# Side-chain replacements in a nanobody modelled against ClpS

The target was ClpS from Bacteroidales, the adapter protein of the ATP-dependent Clp protease. The site lay across a stretch of loop and neighbouring helices, with both nonpolar and charged side chains.

Target sequence: MPTPKTKGGSALKEVIRISLDEPKMFHVILHNDDVTTMEFVVHLLTTVFRKSQPAAQEIMLTVHRKGCATVGTYTYDVAYTRKSKALNMAKNAGYPLKITMEEAN

The starting binder was a 119-residue nanobody (VHH): EVQLQESGGGLVQAGGSLRLSCAASGRISINFGVGWFRQAPGKEREFVAEIFLGFDLTYYADSVKGRFTISRDNAKNTVYLQMNSLKPEDTAVYYCAANVNIGRGPAYWGQGTQVTVSS

Folding the sequences together gives this model.
């Protein structure tokens, strides 16, 4: 049985510290448009966002059918970096793909 | 570029069955949606059924659920629409169409095949 790290008088302090120190999480959201291809979006999701092929296809179909879809939920730095890389890929391919972030909490 | 050619239309009595085929050629992606639309005289073109080539997801208009089945044969690059229990209101020109973009409706259309259901 592993020894708990928050044993004794520090258990409450560790729980409080963990809650207070948890990073804010952000949803990364793809939006539909009339130019970006389904094929490009699946490629972007598998490469930049490391989705499996089936997961990327499901997200792409949600964007197509519902107008937008959450790609994933990440810490601010990861969400911002992946959004920026994806937007740069889209720009280089000539696509007007819109990607946004919003606070999950 | 994608090219689509419909076949299998014709005249059938109410209650009968008909199978439409859509042969696809050109640059085909497993991420495309291929489907069927129809247009009756004096009406707007309406969605009938769609299959997404890379997975087992099919969608149907409410008016055809339970009567129509969309399927594919990947070896022939062909999508089928099996139409059973046909009704006079199913009379229309049926178009095969391909969705390639994440927001807009189909970018590629076939020439259409006439289906006429007599009472």
């Amino acid at each position: 049985m592993p020894t708990p790290k928050t044993k004794g008088g520090s258990a409450l302090k560790e729980v409080i510290r963990i809650s207070l120190d948890e990073p804010k999480m952000f949803h990364v959201i793809l939006h539909n448009d009339d130019v970006t291809t389904m094929e490009f979006v699946v490629h972007l999701l598998t490469t930049v966002f490391r989705k499996s092929q089936p997961a990327a296809q499901e997200i792409m179909l949600t964007v197509h059918r519902k107008g937008c879809a959450t790609v994933g939920t990440y810490t601010y730095d990861v969400a911002y970096t992946r959004k920026s890389k994806a937007l740069n890929m889209a720009k280089n391919a000539g696509y007007p793909l819109k990607i946004t972030m919003e606070e999950a909490n | 570029e994608v090219q689509l050619q419909e076949s299998g239309g014709g005249l059938v009595q109410a209650g009968g069955s008909l199978r439409l085929s859509c042969a696809a050629s050109g640059r085909i992606s497993i991420n495309f949606g291929v489907g069927w639309f129809r247009q009756a005289p004096g009406k707007e073109r309406e969605f009938v059924a769609e299959i997404f080539l890379g997975f087992d997801l099919t969608y149907y208009a409410d008016s055809v659920k339970g009567r129509f089945t969309i399927s594919r044969d990947n070896a022939k690059n062909t999508v089928y629409l099996q139409m059973n229990s046909l009704k006079p209101e199913d009379t229309a020109v049926y178009y095969c169409a391909a969705n390639v973009n994440i927001g807009r409706g189909p970018a590629y259309w076939g020439q259409g095949t006439q289906v006429t259901v007599s009472s």

Residues are numbered sequentially along each chain, without an antibody numbering scheme, and CDR1 to CDR3 are the binder's three variable loops. All structures and binding changes were computed, and none was measured. A script chose the replacements, and each design was compared with the baseline, the best design up to that point.

## 1. R27→K

With R27→K in CDR1, affinity was predicted to stay about the same. Neither arginine nor lysine made a lasting contact with the target, and the positive charge was conserved. The starting design remained the baseline.

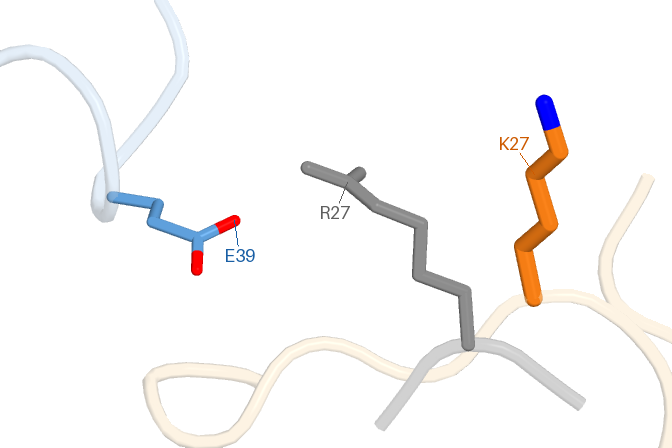
R27→K is shown with target E39, with the old side chain in gray, the new one in orange and target residues in blue. These views use one predicted model apiece and draw its polar contacts as dashes; the description keeps to bonds found in a majority of the models.

## 2. V100→M

Versus the baseline, the CDR3 variant V100→M was predicted to be the weaker binder, and it was discarded. Valine had formed a backbone-to-backbone hydrogen bond with target M38, whereas methionine only grazed target T37 and M38. The side chain may have shifted the loop out of position for that bond.

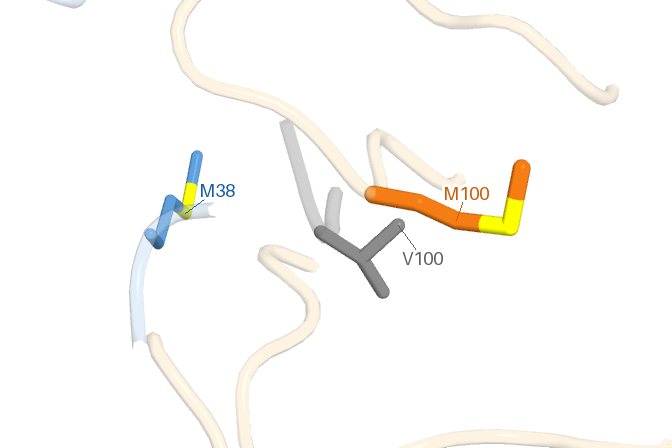
V100→M is shown with target M38.

## 3. V100→G

In silico, V100→G lowered affinity and was also rejected. The binder could no longer be placed reliably on the target. Glycine can make the same backbone bond to target M38, but its flexibility may have left CDR3 less settled in the required shape.

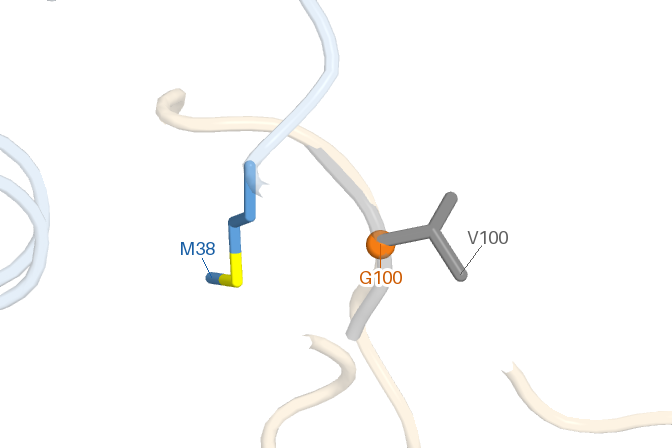
V100→G is shown with target M38.

## 4. I102→T

The CDR3 replacement I102→T was expected to reduce affinity and was not kept. Isoleucine had rested against target N32, D33, T36, M38, V41 and V63, while its backbone hydrogen-bonded to target T36 and H64. Threonine gave no dependable binding geometry. Being smaller and polar, it probably suited the nonpolar part of this pocket poorly.

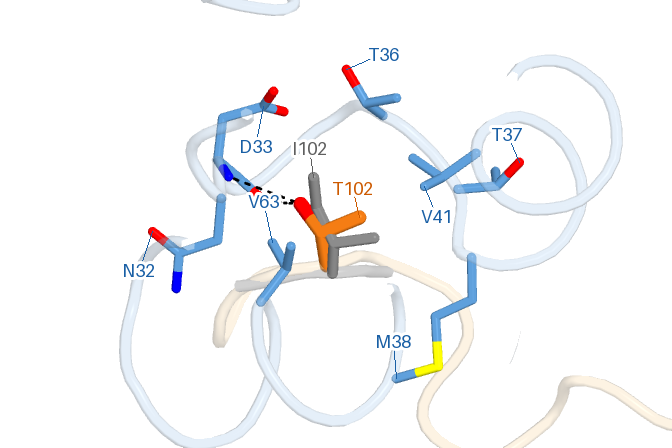
I102→T is shown with target N32, D33, T36, M38, V41 and V63.

## 5. N31→D

Compared with the baseline, the CDR1 variant N31→D was predicted to bind more weakly, so asparagine stayed. It had lain against target M38 and V42 and hydrogen-bonded to target Q57. With aspartate, the binder's placement was uncertain. A negative charge beside nonpolar residues and the acidic target E39 was a plausible cause.

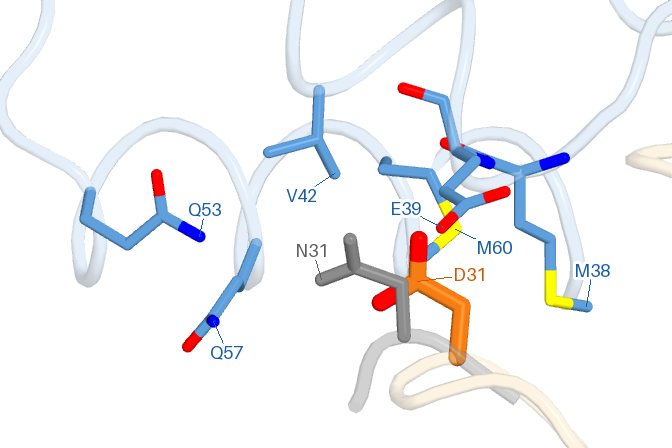
N31→D is shown with target M38, E39, V42 and Q57.

## 6. S29→G

In the model, S29→G in CDR1 weakened binding and was dropped. Serine had only brushed target E39, yet the glycine variant had no well-defined bound position. So slight a contact hardly explained the result, and added loop flexibility may have mattered more.

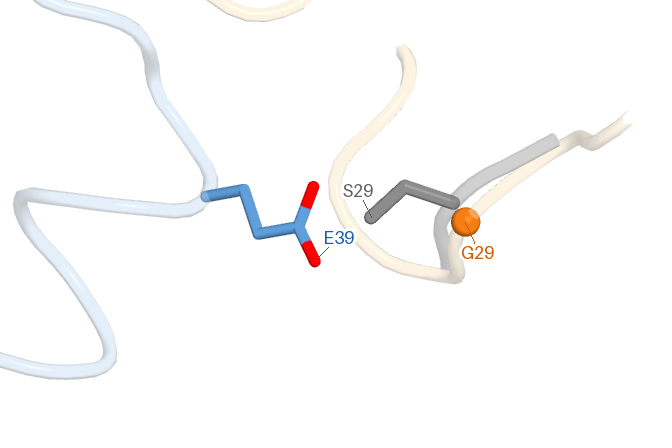
S29→G is shown with target E39, with the variant laid onto the baseline pose.

## 7. G54→E + N101→V + I102→Q + R104→Y

With G54→E + N101→V + I102→Q + R104→Y, predicted affinity fell sharply, and the set was rejected. In CDR2, G54 had barely reached target Q57. In CDR3, N101 and R104 had both touched and hydrogen-bonded to target D34, and I102 had occupied the pocket. No reliable complex emerged. Valine removed a hydrogen-bonding side chain and glutamine brought polarity to the pocket, but no single replacement could be blamed.

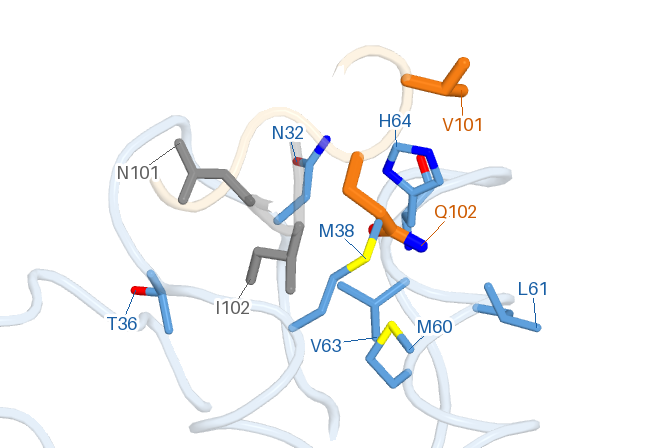
I102→Q + N101→V is shown with target N32, T36, M38, V63 and H64, with the variant laid onto the baseline pose.

## 8. G105→R

The CDR3 variant G105→R was expected to be a stronger binder than the baseline, and it became the new baseline. Glycine had made no persistent contact, and arginine only skimmed target D34. Elsewhere, binder E50 gained a hydrogen bond to target H64. The benefit may have been indirect, arising from a less flexible loop once glycine was gone.

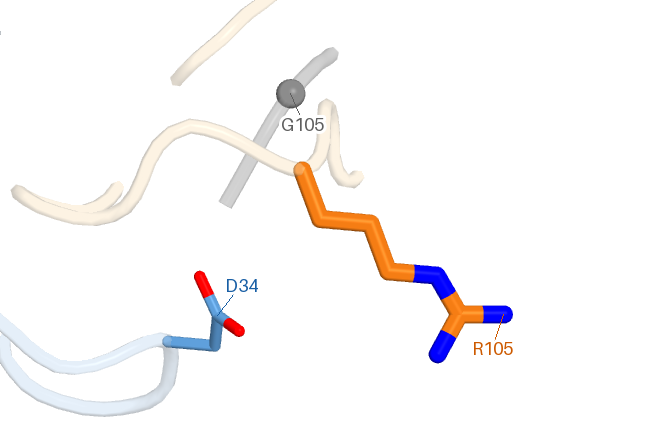
G105→R is shown with target D34.

## 9. S29→T

In silico, S29→T in CDR1 left affinity essentially unaltered, and serine was retained. In the new baseline, serine touched and hydrogen-bonded to target E39. Threonine lost these contacts, while the backbone of binder R105 gained a hydrogen bond to target D34. Either the changes offset each other or the serine bond contributed little.

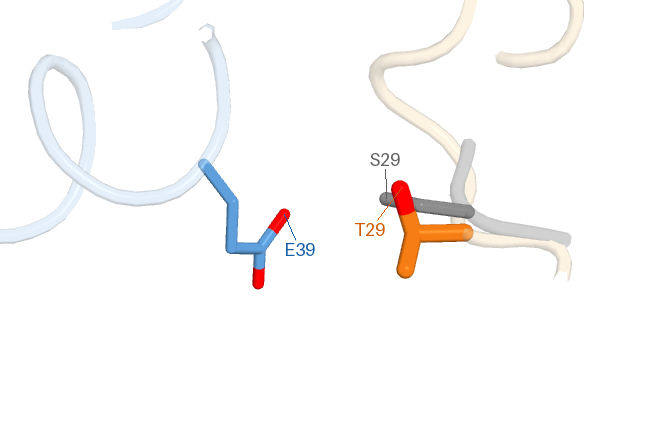
S29→T is shown with target E39.

## 10. R104→S

After R104→S in CDR3, affinity was expected to hold steady, and the baseline stood. Arginine had hydrogen-bonded to target D34 through its own backbone and had also bonded to the backbone of target R65. Serine kept only the first bond, which suggested that the long, charged side chain was dispensable.

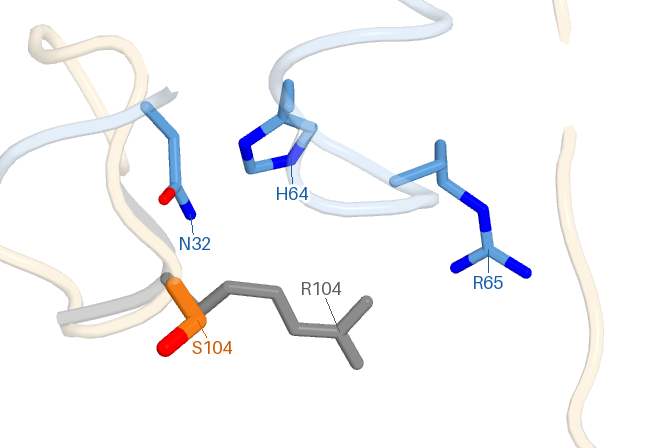
R104→S is shown with target N32, H64 and R65.

## 11. R105→S

Versus the baseline, R105→S in CDR3 was modelled as an equally good binder, and it was not adopted. Where arginine had grazed target D34, serine sat against it and hydrogen-bonded through both backbone and side chain. The extra bonds brought no predicted gain, perhaps because water competes for such polar groups. Positive charge was apparently unnecessary here.

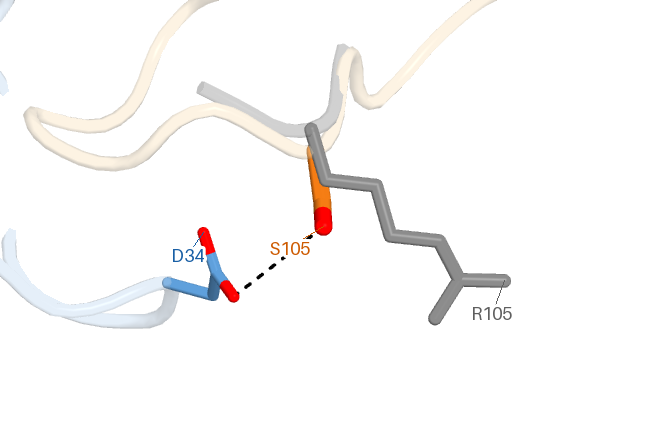
R105→S is shown with target D34.

## 12. G54→R + F55→W + V100→K + R104→T

In the model, G54→R + F55→W + V100→K + R104→T raised affinity greatly, and all four were carried forward. In CDR2, arginine formed a salt bridge with target E39, where glycine had held no stable contact. Phenylalanine had lain on target Q57 and L61, whereas the larger tryptophan covered target M38, V42, Q57 and M60. In CDR3, K100 preserved the backbone bond to target M38, and T104 traded arginine's hydrogen bonds for light contact with target N32, D34 and H64.

Elsewhere, binder N31 and Y59 gained hydrogen bonds to target E39 and K66, respectively, and framework F47 met target R65. Binder S29 lost its bond to target E39, and binder N99 left target H64. Charge pairing and broader nonpolar contact were plausible sources of the gain, but no replacement was tested alone.

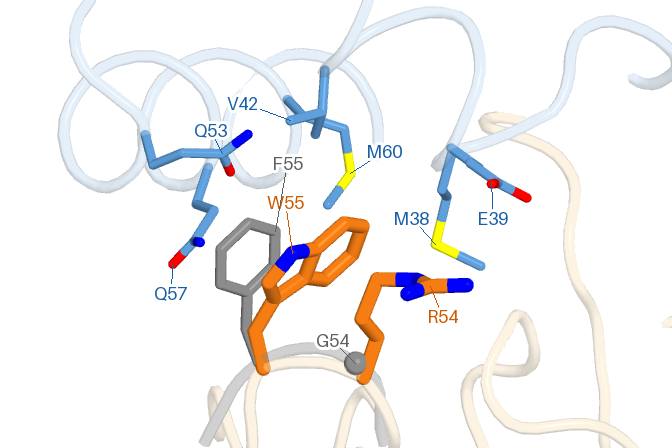
F55→W + G54→R is shown with target M38, E39, V42, Q57 and M60, with the old binder laid onto the new pose.

## 13. W55→L + Y59→E + I102→R + R105→H

With W55→L + Y59→E + I102→R + R105→H, affinity was predicted to drop steeply, and the baseline was kept. The binder's position became uncertain. The set removed two CDR2 aromatics: W55, which had covered the patch around target V42, and Y59, which had contacted target L61, R65 and K66. In CDR3, it put a charge at the pocket position and altered the residue skimming target D34. The individual costs could not be separated.

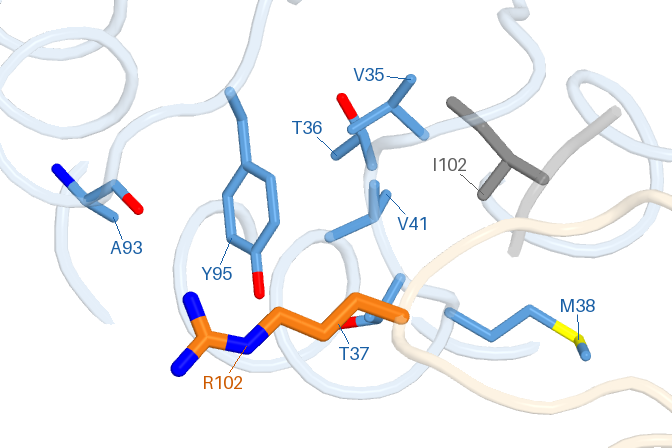
I102→R is shown with target T36, M38, V41 and Y95, with the variant laid onto the baseline pose.

## 14. I102→Q

Relative to the baseline, I102→Q in CDR3 was predicted to be a far weaker binder, and it was rejected. Glutamine kept the backbone bonds to target T36 and H64 and added hydrogen bonds to target D33 and the backbone of target H31. However, it lost isoleucine's contacts with target M38, V41 and V63. Binder W55 gained contact with target E39, while binder Y59 lost its bond to target K66. As with threonine, polarity appeared to be a poor substitute for hydrophobic packing.

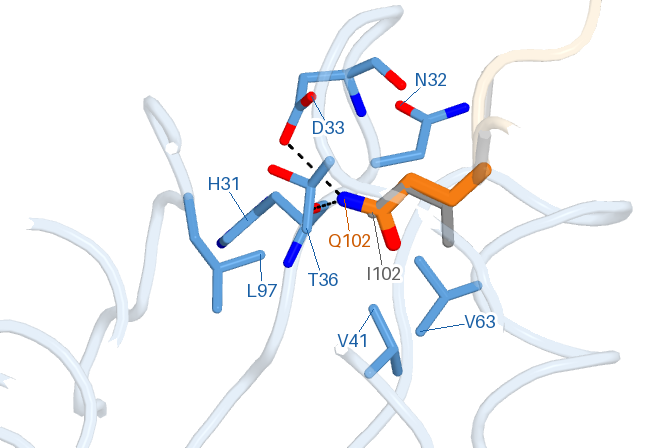
I102→Q is shown with target H31, N32, D33, T36, V41 and V63.

## 15. G33→V + E50→T + Y59→L + K100→Y

In silico, G33→V + E50→T + Y59→L + K100→Y lowered affinity severely and was discarded. No trustworthy placement was found. Binder G33 in CDR1 had lightly touched target M38, and binder K100 in CDR3 had bonded to that residue's backbone. In CDR2, E50 had hydrogen-bonded to target H64 and formed a salt bridge with target R65, while Y59 had hydrogen-bonded to target K66. Losing these polar partners of a basic patch may have contributed, as may added bulk near target M38.

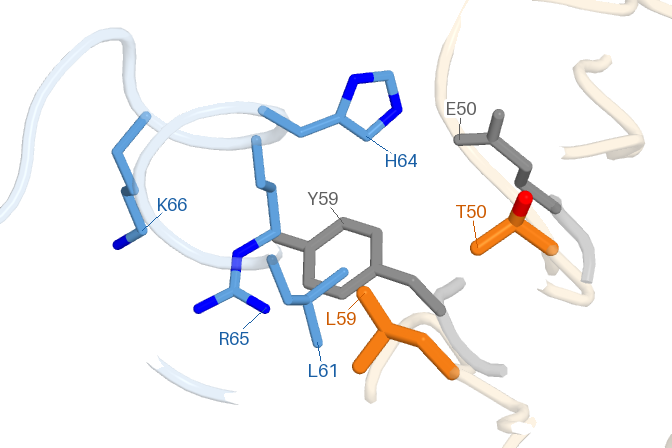
Y59→L + E50→T is shown with target L61, H64, R65 and K66.

## 16. F52→I

With F52→I in CDR2, affinity was predicted to rise, and this design became the baseline. Phenylalanine had contacted target M38, L61 and H64, but isoleucine touched only M38. Binder W55 gained contact with target E39 and left target M38. Binder N31 lost its hydrogen bond to target E39, and binder L57 left target L61. These mostly lost contacts did not explain the improvement, although the smaller side chain may have eased crowding.

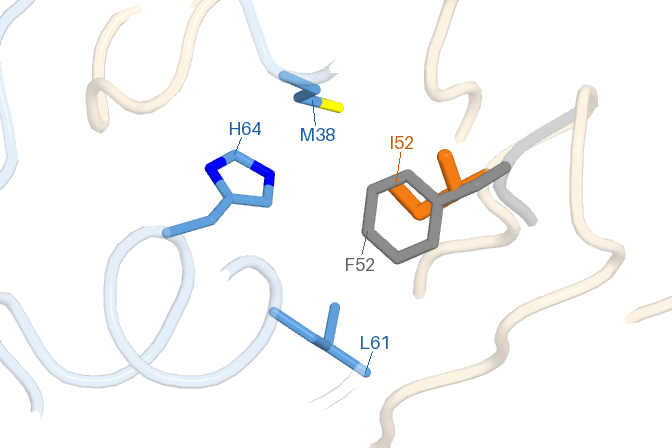
F52→I is shown with target M38, L61 and H64.

## 17. T104→I

Against the baseline, the CDR3 variant T104→I was expected to bind about equally well, so threonine remained. Its backbone hydrogen bond to target D34, present in this baseline, gave way to glancing contacts with target N32, D34, H64 and R65. Like the earlier serine variant, this suggested a tolerant position.

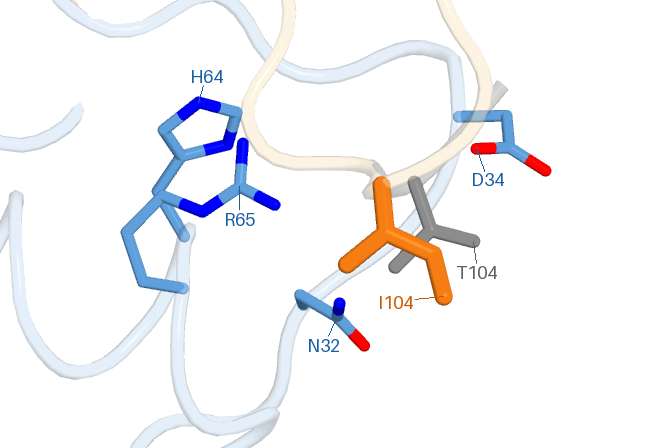
T104→I is shown with target N32, D34, H64 and R65.

## 18. S29→N + V34→I + N101→G + R105→G

In the model, S29→N + V34→I + N101→G + R105→G weakened binding greatly and was not retained. Binder positions 29 and 34 in CDR1 made no lasting contact before or after. In CDR3, N101 had lain against target D34 and V35 and bonded to the D34 backbone, whereas glycine merely brushed target T36, T37, M38 and H64. Position 105 lost its light touch on target D34.

Binder K100 and T104 also lost their backbone bonds, and binder N31 left target E39. New contacts of binder W55 with target M38 and binder N99 with target H64 did not compensate. Two added glycines may have loosened CDR3, though their effect was not isolated.

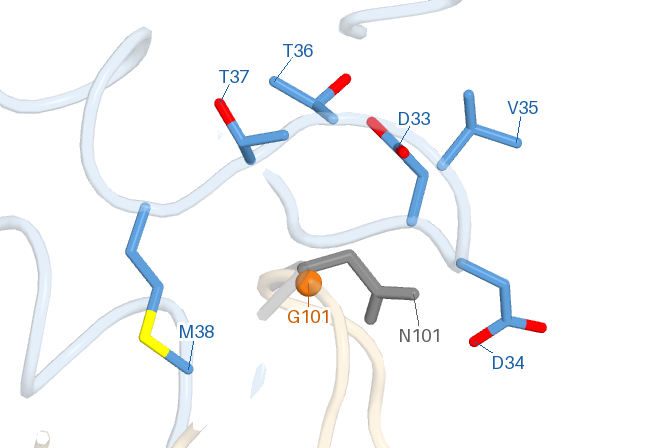
N101→G is shown with target D34, V35, T36, T37 and M38.

## The best design and the target's preferences

Design 16 was the best overall, carrying F52→I + G54→R + F55→W + V100→K + R104→T + G105→R. Its interface was modelled with confidence, and it was predicted to bind far more strongly than the starting design.

Final sequence: EVQLQESGGGLVQAGGSLRLSCAASGRISINFGVGWFRQAPGKEREFVAEIILRWDLTYYADSVKGRFTISRDNAKNTVYLQMNSLKPEDTAVYYCAANKNIGTRPAYWGQGTQVTVSS

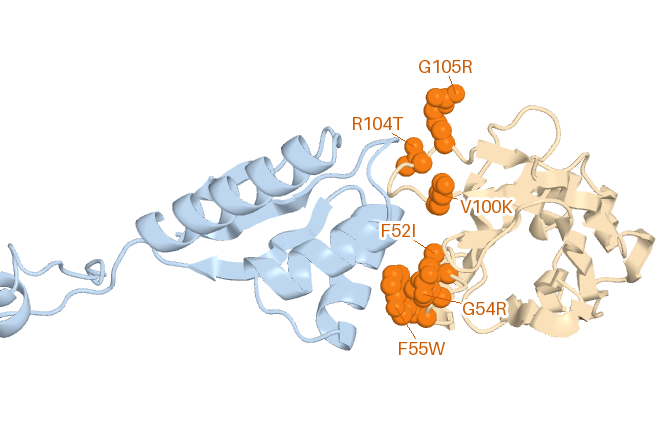
The final complex is shown with the target in pale blue, the binder in pale orange and side chains that differ from the start as orange spheres.

The predictions favored a CDR3 whose backbone at positions 100 and 102 to 104 hydrogen-bonded to target D33, D34, T36, M38 and H64, supported by the binder's N101 side chain. The clearest side-chain preference was for hydrophobic isoleucine at binder position 102, against target M38 and V41. Binder positions 104 and 105 tolerated several side chains, although arginine was favored over glycine at 105.

In CDR2, the predictions favored isoleucine over phenylalanine at 52. The best design also placed a positive charge at 54 opposite target E39, a broad aromatic at 55 over target V42 and M60, an acid at 50 beside target H64 and R65, and tyrosine at 59 on target L61 and R65. Evidence for those four came only from contacts and combined replacements.

The predictions disfavored polar residues at binder position 102, aspartate at 31, methionine at 100, and glycine at 29 or 100. Additional hydrogen bonds alone did not reliably improve predicted binding, particularly when they came at the expense of hydrophobic packing.